The target is a DUF3088 family protein from Providencia.

Target sequence: MKCKLYLLDMGFSDKNYQDDTFFCPDCTMLEGILAKNPRLFNFIEVSYLPFEKPREELVDMCGEENQSLPALILPEGITSSYQTGVYKNTSYISDLSQIIAFLVDTYHIPKQHP

Starting minibinder sequence: SNETLKQLQKLFDIYSQVYYYNIYLLIQAEEKLDDVDDDDDEAEDIRLLIAFTKMKIEHYFKHIKKAEEEIAAA

Backbone model:
Amino acid sequence: MKCKLYLLDMGFSDKNYQDDTFFCPDCTMLEGILAKNPRLFNFIEVSYLPFEKPREELVDMCGEENQSLPALILPEGITSSYQTGVYKNTSYISDLSQIIAFLVDTYHIPKQHP
Amino acid sequence: SNETLKQLQKLFDIYSQVYYYNIYLLIQAEEKLDDVDDDDDEAEDIRLLIAFTKMKIEHYFKHIKKAEEEIAAA
């Protein structure tokens, strides 16, 4: 079974900021990592979610309190030393640095340059 | 409201740009795939990128249609 990587849509609005559109820097970095390491798609399924909450797919997998993006969802019953937490029987990673470290250690892609 | 319509138009423009850029990427990837041997490791990489690009095209097409509907309703 594949991991599930959830990213914000490439552009979005935020009600708190009139007249602006935004991108998520963390999600953008992961998009670049995926594009440079296409073999990751053998192990990772990518989906895009809107900025506005509730993000129902994440709520179902990680709980209502854990809707931050990007989020990497491990297959049921699989754990990692990099995980942020667990919801029911599903482990998730919601920190960019830990997602990257997981990808490097698990799938042997190049390390992020310091 | 006028502010809501402006935001919807900006999102429509963003999603249209992402959609058309991914159409361009798909065409380039398919042309590159034709130039490599099927057994080459590069061919597998290109096929994976094609699948990802197609998913993005479909995803942002849905966003474009949704934005068009919301703009028409505003």

All structures and binding effects described here are computational predictions, and only experiments could confirm them.

## Mutant 1: Y60→R

Y60, in the binder's second helix, lies against target M10 and hydrogen bonds to that loop residue's backbone. Predicted affinity decreases sharply with arginine here, and the starting sequence remains the working design.

The mutant cannot be placed reliably on the target, so its contacts are unknown. Arginine can donate hydrogen bonds, but its flexible, charged side chain is probably a poor replacement for a ring that both covers a methionine and holds a hydroxyl in position.

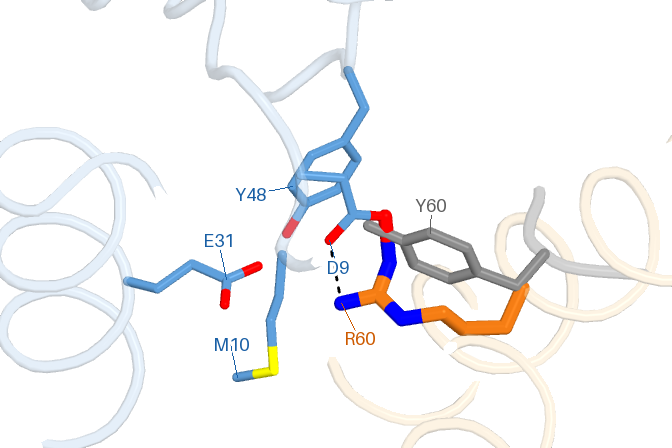
Y60→R near target D9, M10, E31 and Y48, with the old side chain in gray, the new one in orange and target residues in blue. In every panel, a dashed line is a polar contact in that particular model; the text follows the consensus of the predictions, so the two can differ.

## Mutant 2: L48→Q/H59→I

Both positions are in the binder's second helix. L48 rests against target P38, R39, F41 and N42, while H59 hydrogen bonds to target D9 and touches target Y48. The calculation strongly disfavors the pair, which is dropped.

No dependable binding arrangement emerges. Glutamine brings an amide to a partly nonpolar patch, and isoleucine's side chain cannot hydrogen bond to an aspartate. Either mismatch could be responsible.

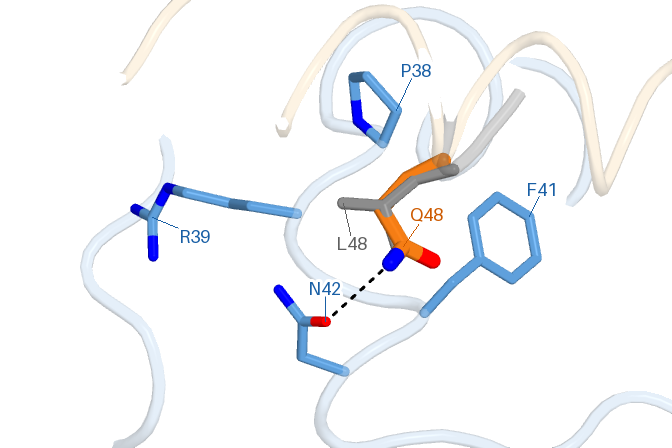
The L48→Q substitution with target P38, R39, F41 and N42.

## Mutant 3: K6→I

K6, early in the binder's first helix, has no lasting contact with the target. Predicted affinity increases with isoleucine, and this mutant becomes the working design.

I6 settles against target D19, and three neighboring binder residues gain hydrogen bonds: E3 to target S13, T4 to D19, and Q7 to the backbone of Y17. Binder I14 loses contact with target T21, as does binder L49 with target A35. Lysine might seem the natural partner for an aspartate, but it formed no stable salt bridge. The more compact, less flexible isoleucine may help this end of the helix seat against the target loop.

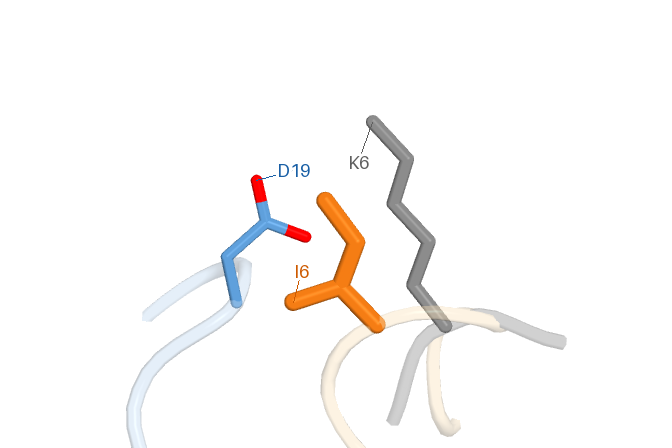
The K6→I substitution beside target D19.

## Mutant 4: L8→I

Binder L8 lies in the first helix and does not engage the target. The calculation is essentially indifferent to isoleucine, so the working design keeps leucine.

I8 also stays clear of the target. A contact between binder I14 and target G11 disappears at no evident cost. Exchanging similar hydrophobic side chains off the interface probably changes little that the target encounters.

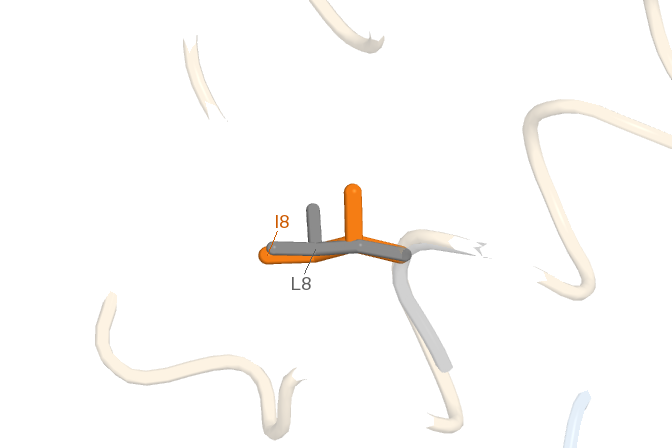
The L8→I substitution, with no target residue close enough to draw.

## Mutant 5: L48→Y/L49→Q

In the working design, binder L48 touches target P38, F41 and N42, and its second-helix neighbor L49 also meets P38. Replacing both brings a large decrease in predicted affinity, and the leucines stay.

The binder's new tyrosine still reaches F41 and N42 but loses P38, which Q49 only grazes. Binder D45 comes away from P38 as well. The likely problem is that the proline's nonpolar ring is left largely uncovered, although the damage cannot be divided between the substitutions.

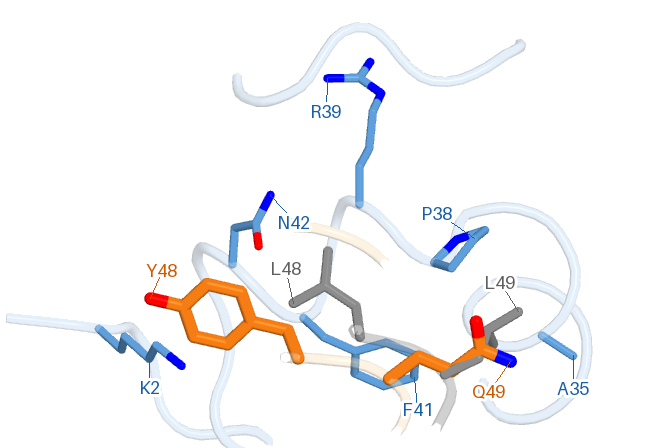
L48→Y/L49→Q with target K2, A35, P38, R39, F41 and N42.

## Mutant 6: Q7→R/Y60→K

Binder Q7, in the first helix, touches target D19 and hydrogen bonds to the backbone at Y17 and D20. Binder Y60 holds target M10 through side-chain contact and a backbone hydrogen bond. This combination is heavily disfavored by the calculation and is not kept.

The model finds no trustworthy placement, even though positive charges might seem suited to an aspartate-rich loop. Replacing Y60 with a long, basic side chain was already very costly in mutant 1, so Y60→K could account for the result. The effect of R7 remains unknown.

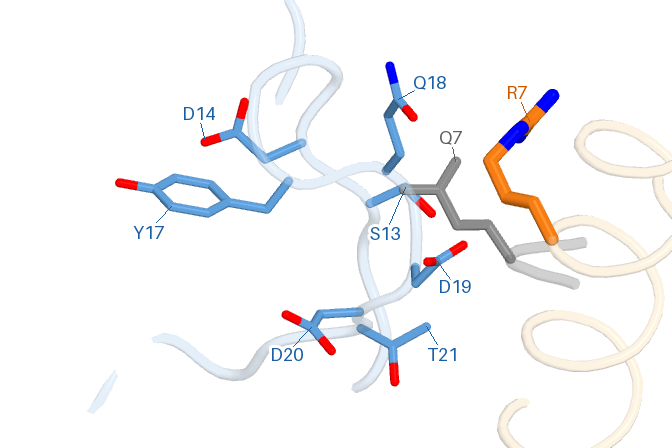
The Q7→R substitution with target S13, D14 and Y17 through T21.

## Mutant 7: M55→S

M55 extends from the binder's second helix to Y48 on a target strand. With serine in its place, predicted affinity decreases, so methionine is retained.

S55 makes no persistent contact with the target. It is probably too short and polar to cover the tyrosine ring as methionine does, and it is also less favorable in a helix.

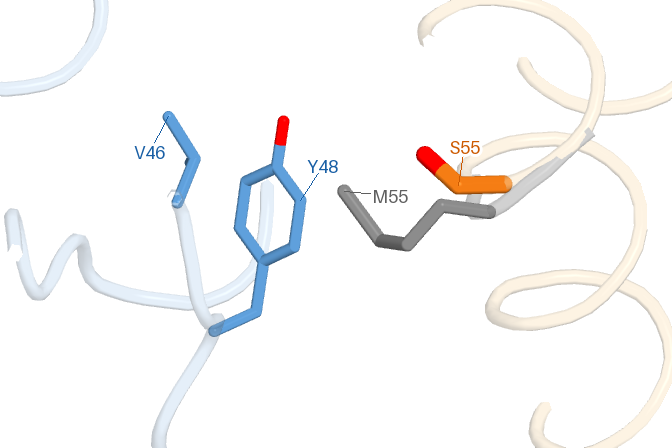
The M55→S substitution with target V46 and Y48.

## Mutant 8: E69→A

Binder E69 sits near the end of the second helix, away from the interface. Alanine leaves predicted affinity about where it was and is not carried forward.

A69 has no target partner either. Both residues suit a helix, and the charge at this position appears to matter little.

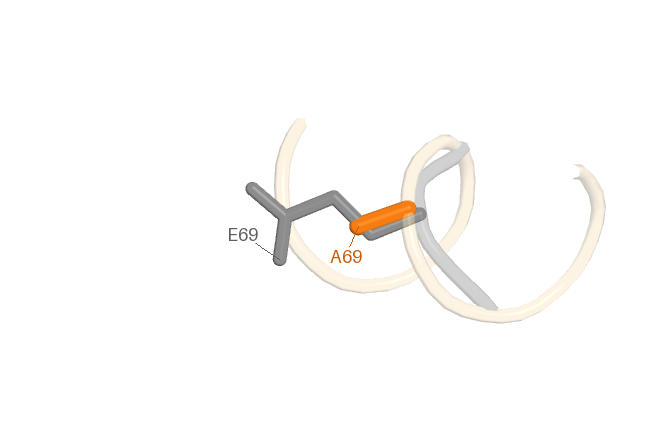
The E69→A substitution, with no target residue within drawing range.

## Mutant 9: E3→I/K10→Q

E3, in the binder's N-terminal loop, hydrogen bonds to target S13 but lies near the like charge of target E52. Binder K10, in the first helix, hydrogen bonds to the backbone of target D19 and leans on T21. The calculation disfavors this mutant, and the working design stands.

I3 touches S13 without a hydrogen bond. Q10 still contacts T21 and now hydrogen bonds to it, but the link to D19 is gone. Losing the two original bonds, along with a positive charge near the acidic loop, may outweigh any relief of repulsion from E52. Neither substitution is isolated here.

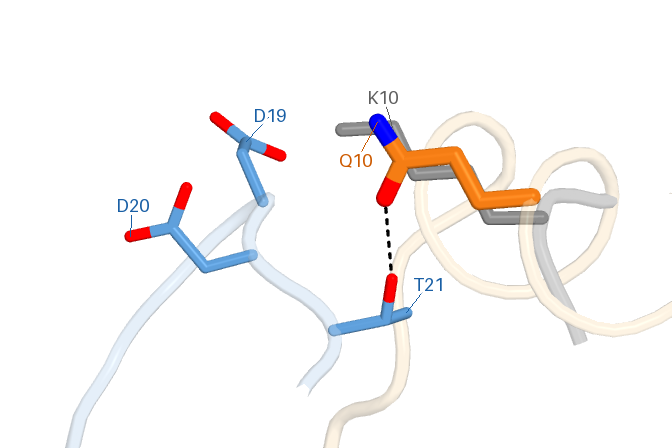
The K10→Q substitution with target D19, D20 and T21.

## Mutant 10: Q7→E

Binder Q7 lies against target D19 and hydrogen bonds to the target backbone at Y17 and D20. Glutamate, similar in shape but negatively charged, is favored by the calculation and joins I6 in the working design.

E7 contacts target S13 and D19, and a modelled hydrogen bond to the D19 backbone replaces the earlier ones. Binder E3 loses its hydrogen bond to S13. The side chain may fit the loop better, but it also places a negative charge close to D19, so the contacts do not fully explain the gain.

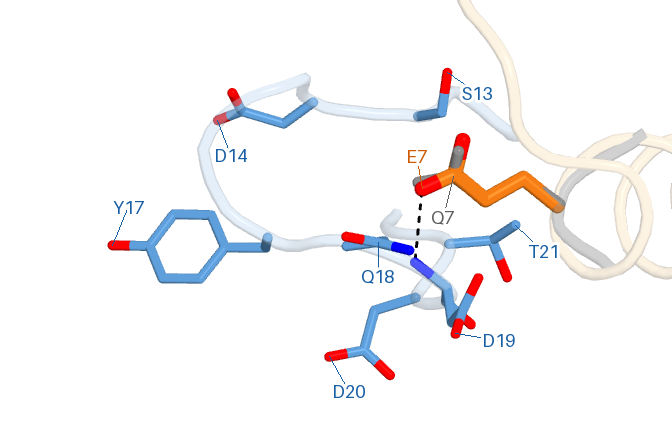
The Q7→E substitution with target S13, D14 and Y17 through T21.

## Mutant 11: L49→V/H63→F

In the binder's second helix, L49 touches target P38, while H63 lies against target D9 and hydrogen bonds to it. Predicted affinity decreases steeply, and both substitutions are discarded.

V49 maintains contact with P38, whereas F63 no longer engages the target. Binder Y60 also loses its hydrogen bond to the target M10 backbone, and binder I14 loses contact with target G11. These losses cluster on one target loop, which suggests that phenylalanine's inability to hydrogen bond to D9 is the larger problem. A contribution from valine cannot be excluded.

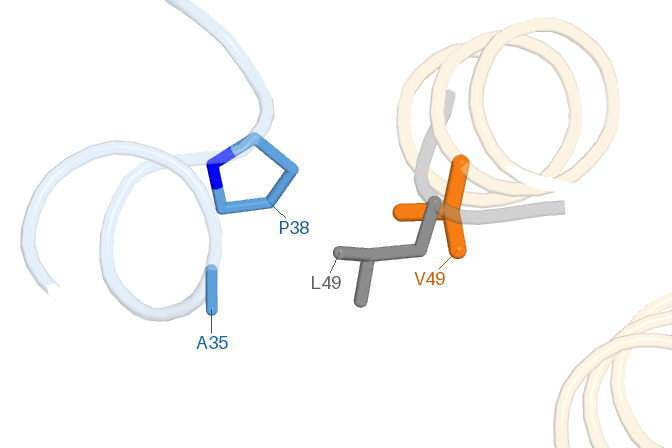
The L49→V substitution with target A35 and P38.

## Mutant 12: I46→L

Binder I46 is in the second helix, next to interface residue D45, but has no regular target contact of its own. The calculation shows no clear preference for leucine, and isoleucine stays.

L46 likewise remains out of contact. Preserving size and hydrophobicity presumably leaves the helix and its binding face much as they were.

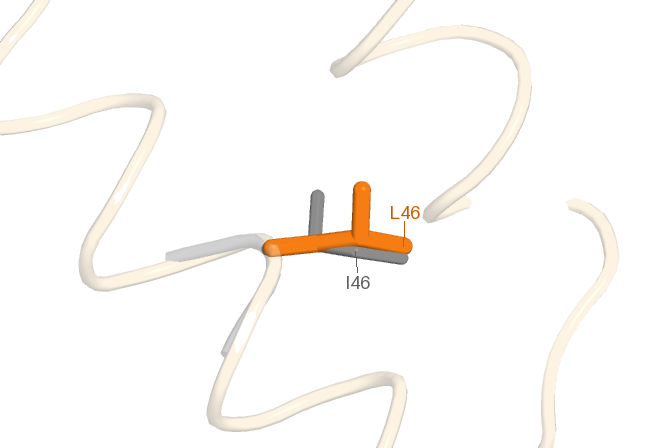
The I46→L substitution, with no target residue near enough to show.

## Mutant 13: L11→H/H59→W

L11, in the binder's first helix, nestles against target F12 and T21. H59, in the second, bridges target D9 and Y48. The pair is strongly disfavored by the calculation and goes no further.

The position of the binder becomes too uncertain to assign contacts. Histidine adds polarity beside a phenylalanine, while tryptophan may be too bulky to reproduce the hydrogen bond to D9. Both mutants that replace H59 fare badly, but each carries another substitution, so its importance remains an inference.

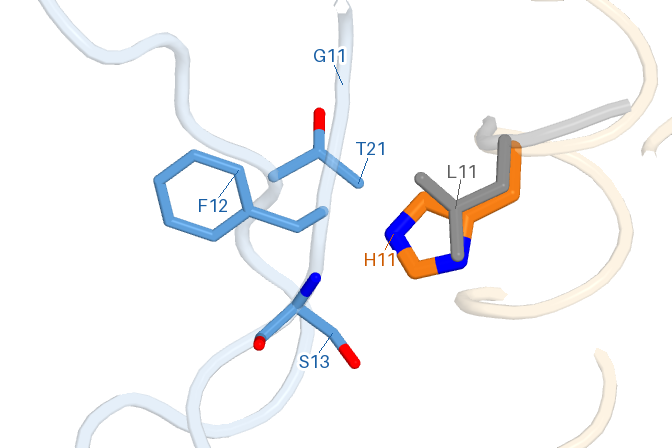
The L11→H substitution laid onto the working design's pose, with target G11, F12, S13 and T21.

## Mutant 14: A51→G/F52→W

These positions are adjacent in the binder's second helix. A51 does not engage the target, while F52 lies against target F41 and V46. Predicted affinity increases, and both substitutions enter the working design.

G51 also makes no contact. W52 keeps F41, gives up V46, reaches target E31, L34 and A35, and hydrogen bonds to target Y48. Its larger ring system and NH donor plausibly explain the gain by spanning the target's helical surface and the neighboring strand. The substitutions are not tested separately, however, so the share due to glycine is unknown.

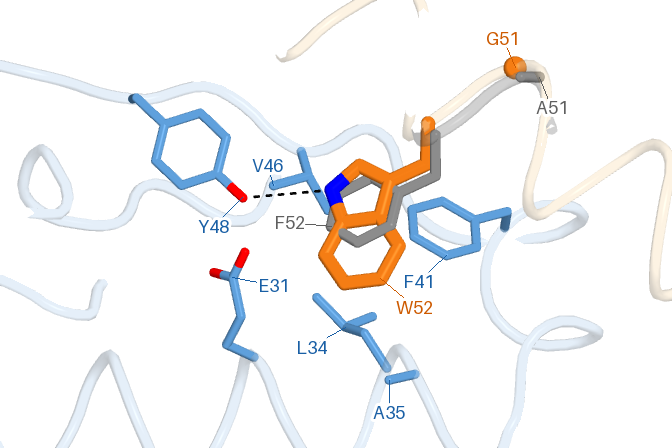
A51→G/F52→W with target E31, L34, A35, F41, V46 and Y48.

## Mutant 15: K32→R

Binder K32 lies late in the first helix and has no target partner. Predicted affinity is effectively unchanged by arginine, which is not adopted.

R32 stays off the interface too. The substitution conserves a long, positive side chain, probably leaving the binding surface undisturbed.

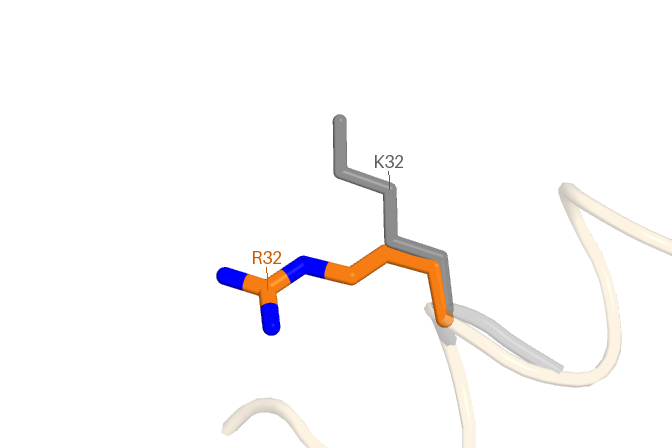
The K32→R substitution, with no target residue close enough to appear.

## Mutant 16: D41→E

D41, near the start of the binder's second helix, has no sustained contact with the target. Lengthening it to glutamate is neither favored nor disfavored by the calculation, and the working design keeps aspartate.

E41 just brushes target R39, while binder L48 loses its contact with that arginine. The opposite charges form no stable salt bridge, which may be why the extra reach brings no benefit.

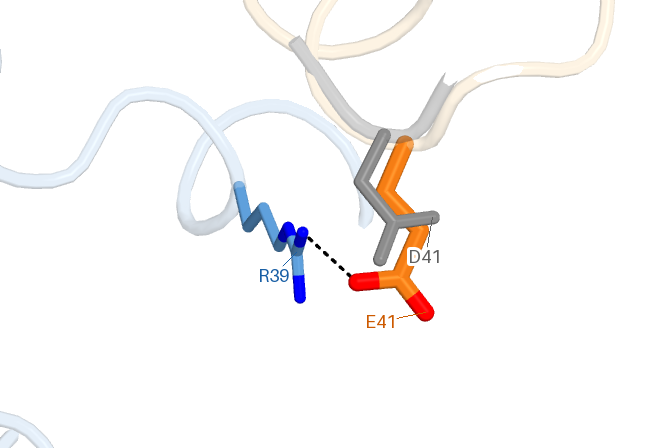
The D41→E substitution beside target R39.

## Mutant 17: E3→L

Binder E3, in the N-terminal loop, now has only a glancing contact with target S13. Leucine makes little difference to predicted affinity and is not retained.

L3 meets S13 just as lightly, suggesting that this position contributes little. That points tentatively to K10→Q as the cost in mutant 9, although that mutant used isoleucine at position 3, at a stage when E3 still hydrogen bonded to S13.

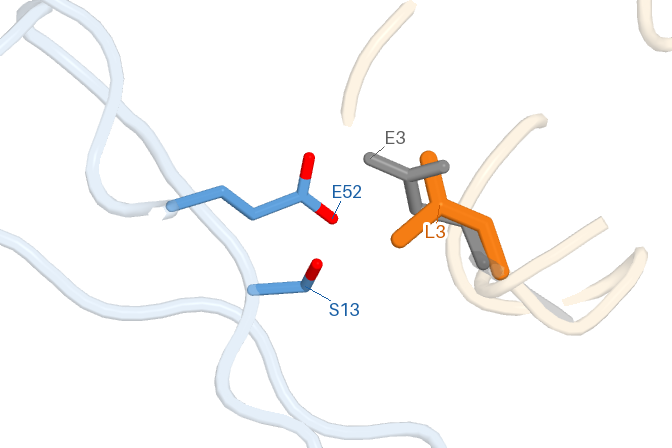
The E3→L substitution with target S13 and E52.

## Mutant 18: K62→G

Binder K62 sits in the second helix beside H63, without engaging the target itself. Predicted affinity holds roughly level with glycine, and lysine stays.

G62 makes no contact either, so the side chain appears dispensable for the modelled interface. Glycine generally destabilizes helices, and this result says little about folding stability.

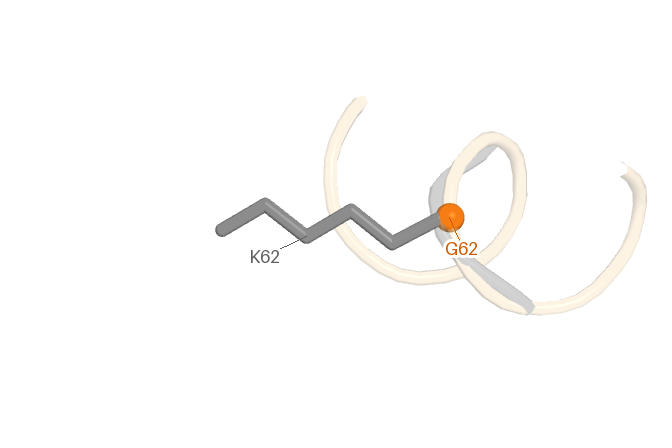
The K62→G substitution, with no target residue near enough to draw.

## The resulting design

The best design is mutant 14, which carries K6→I/Q7→E/A51→G/F52→W relative to the start. It is strongly favored over the starting sequence by the calculation, and its interface is modelled with confidence.

Final minibinder sequence: SNETLIELQKLFDIYSQVYYYNIYLLIQAEEKLDDVDDDDDEAEDIRLLIGWTKMKIEHYFKHIKKAEEEIAAA

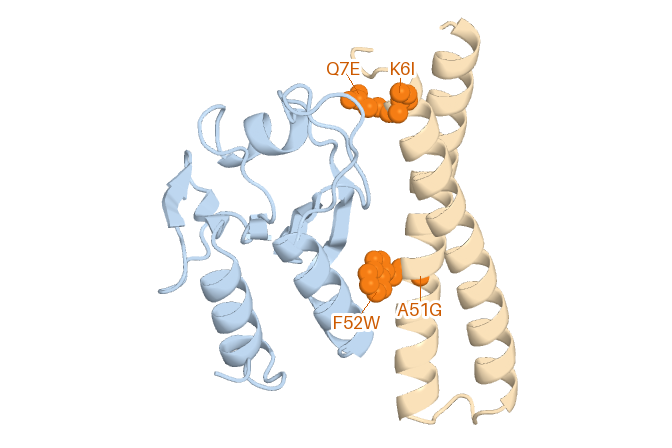
The whole final complex, with the target in pale blue, the binder in pale orange and the side chains that differ from the start as orange spheres.

## What this target favors

At the target's D9 and M10, the predictions favor ring-shaped side chains that can also hydrogen bond. Binder Y60 covers M10 and bonds to its backbone, and arginine is a very poor substitute. Binder H59 and H63 both bond to D9. Every mutant replacing either is strongly disfavored, though always with a second substitution present.

Across the target's helical patch and adjoining strand, the predictions favor broad nonpolar coverage. Binder leucines 48 and 49 cover target P38, with L48 also reaching F41. Tryptophan at binder position 52, tested only alongside G51, spans target E31, L34, A35 and F41 and bonds to Y48. Binder position 55 appears to need a long hydrophobic side chain to reach that same tyrosine. Binder K56 forms a salt bridge with target E31 but is never varied.

Along the target loop from G11 to T21, the predictions favor isoleucine at binder position 6 and glutamate at 7, so simple charge matching is an unreliable guide near D19. Paired substitutions give more tentative support for keeping binder K10 against the D19 backbone and binder L11 against F12. Binder T4, I14, Y15, V18 and D45 also contact the target, but their preferences are untested.

The calculations argue against a long basic residue at binder position 60, a small polar one at 55, and combinations that uncover target P38 or remove a hydrogen bond to target D9. The substitutions tried singly at binder positions 3, 8, 32, 41, 46, 62 and 69 offer no clear predicted gain.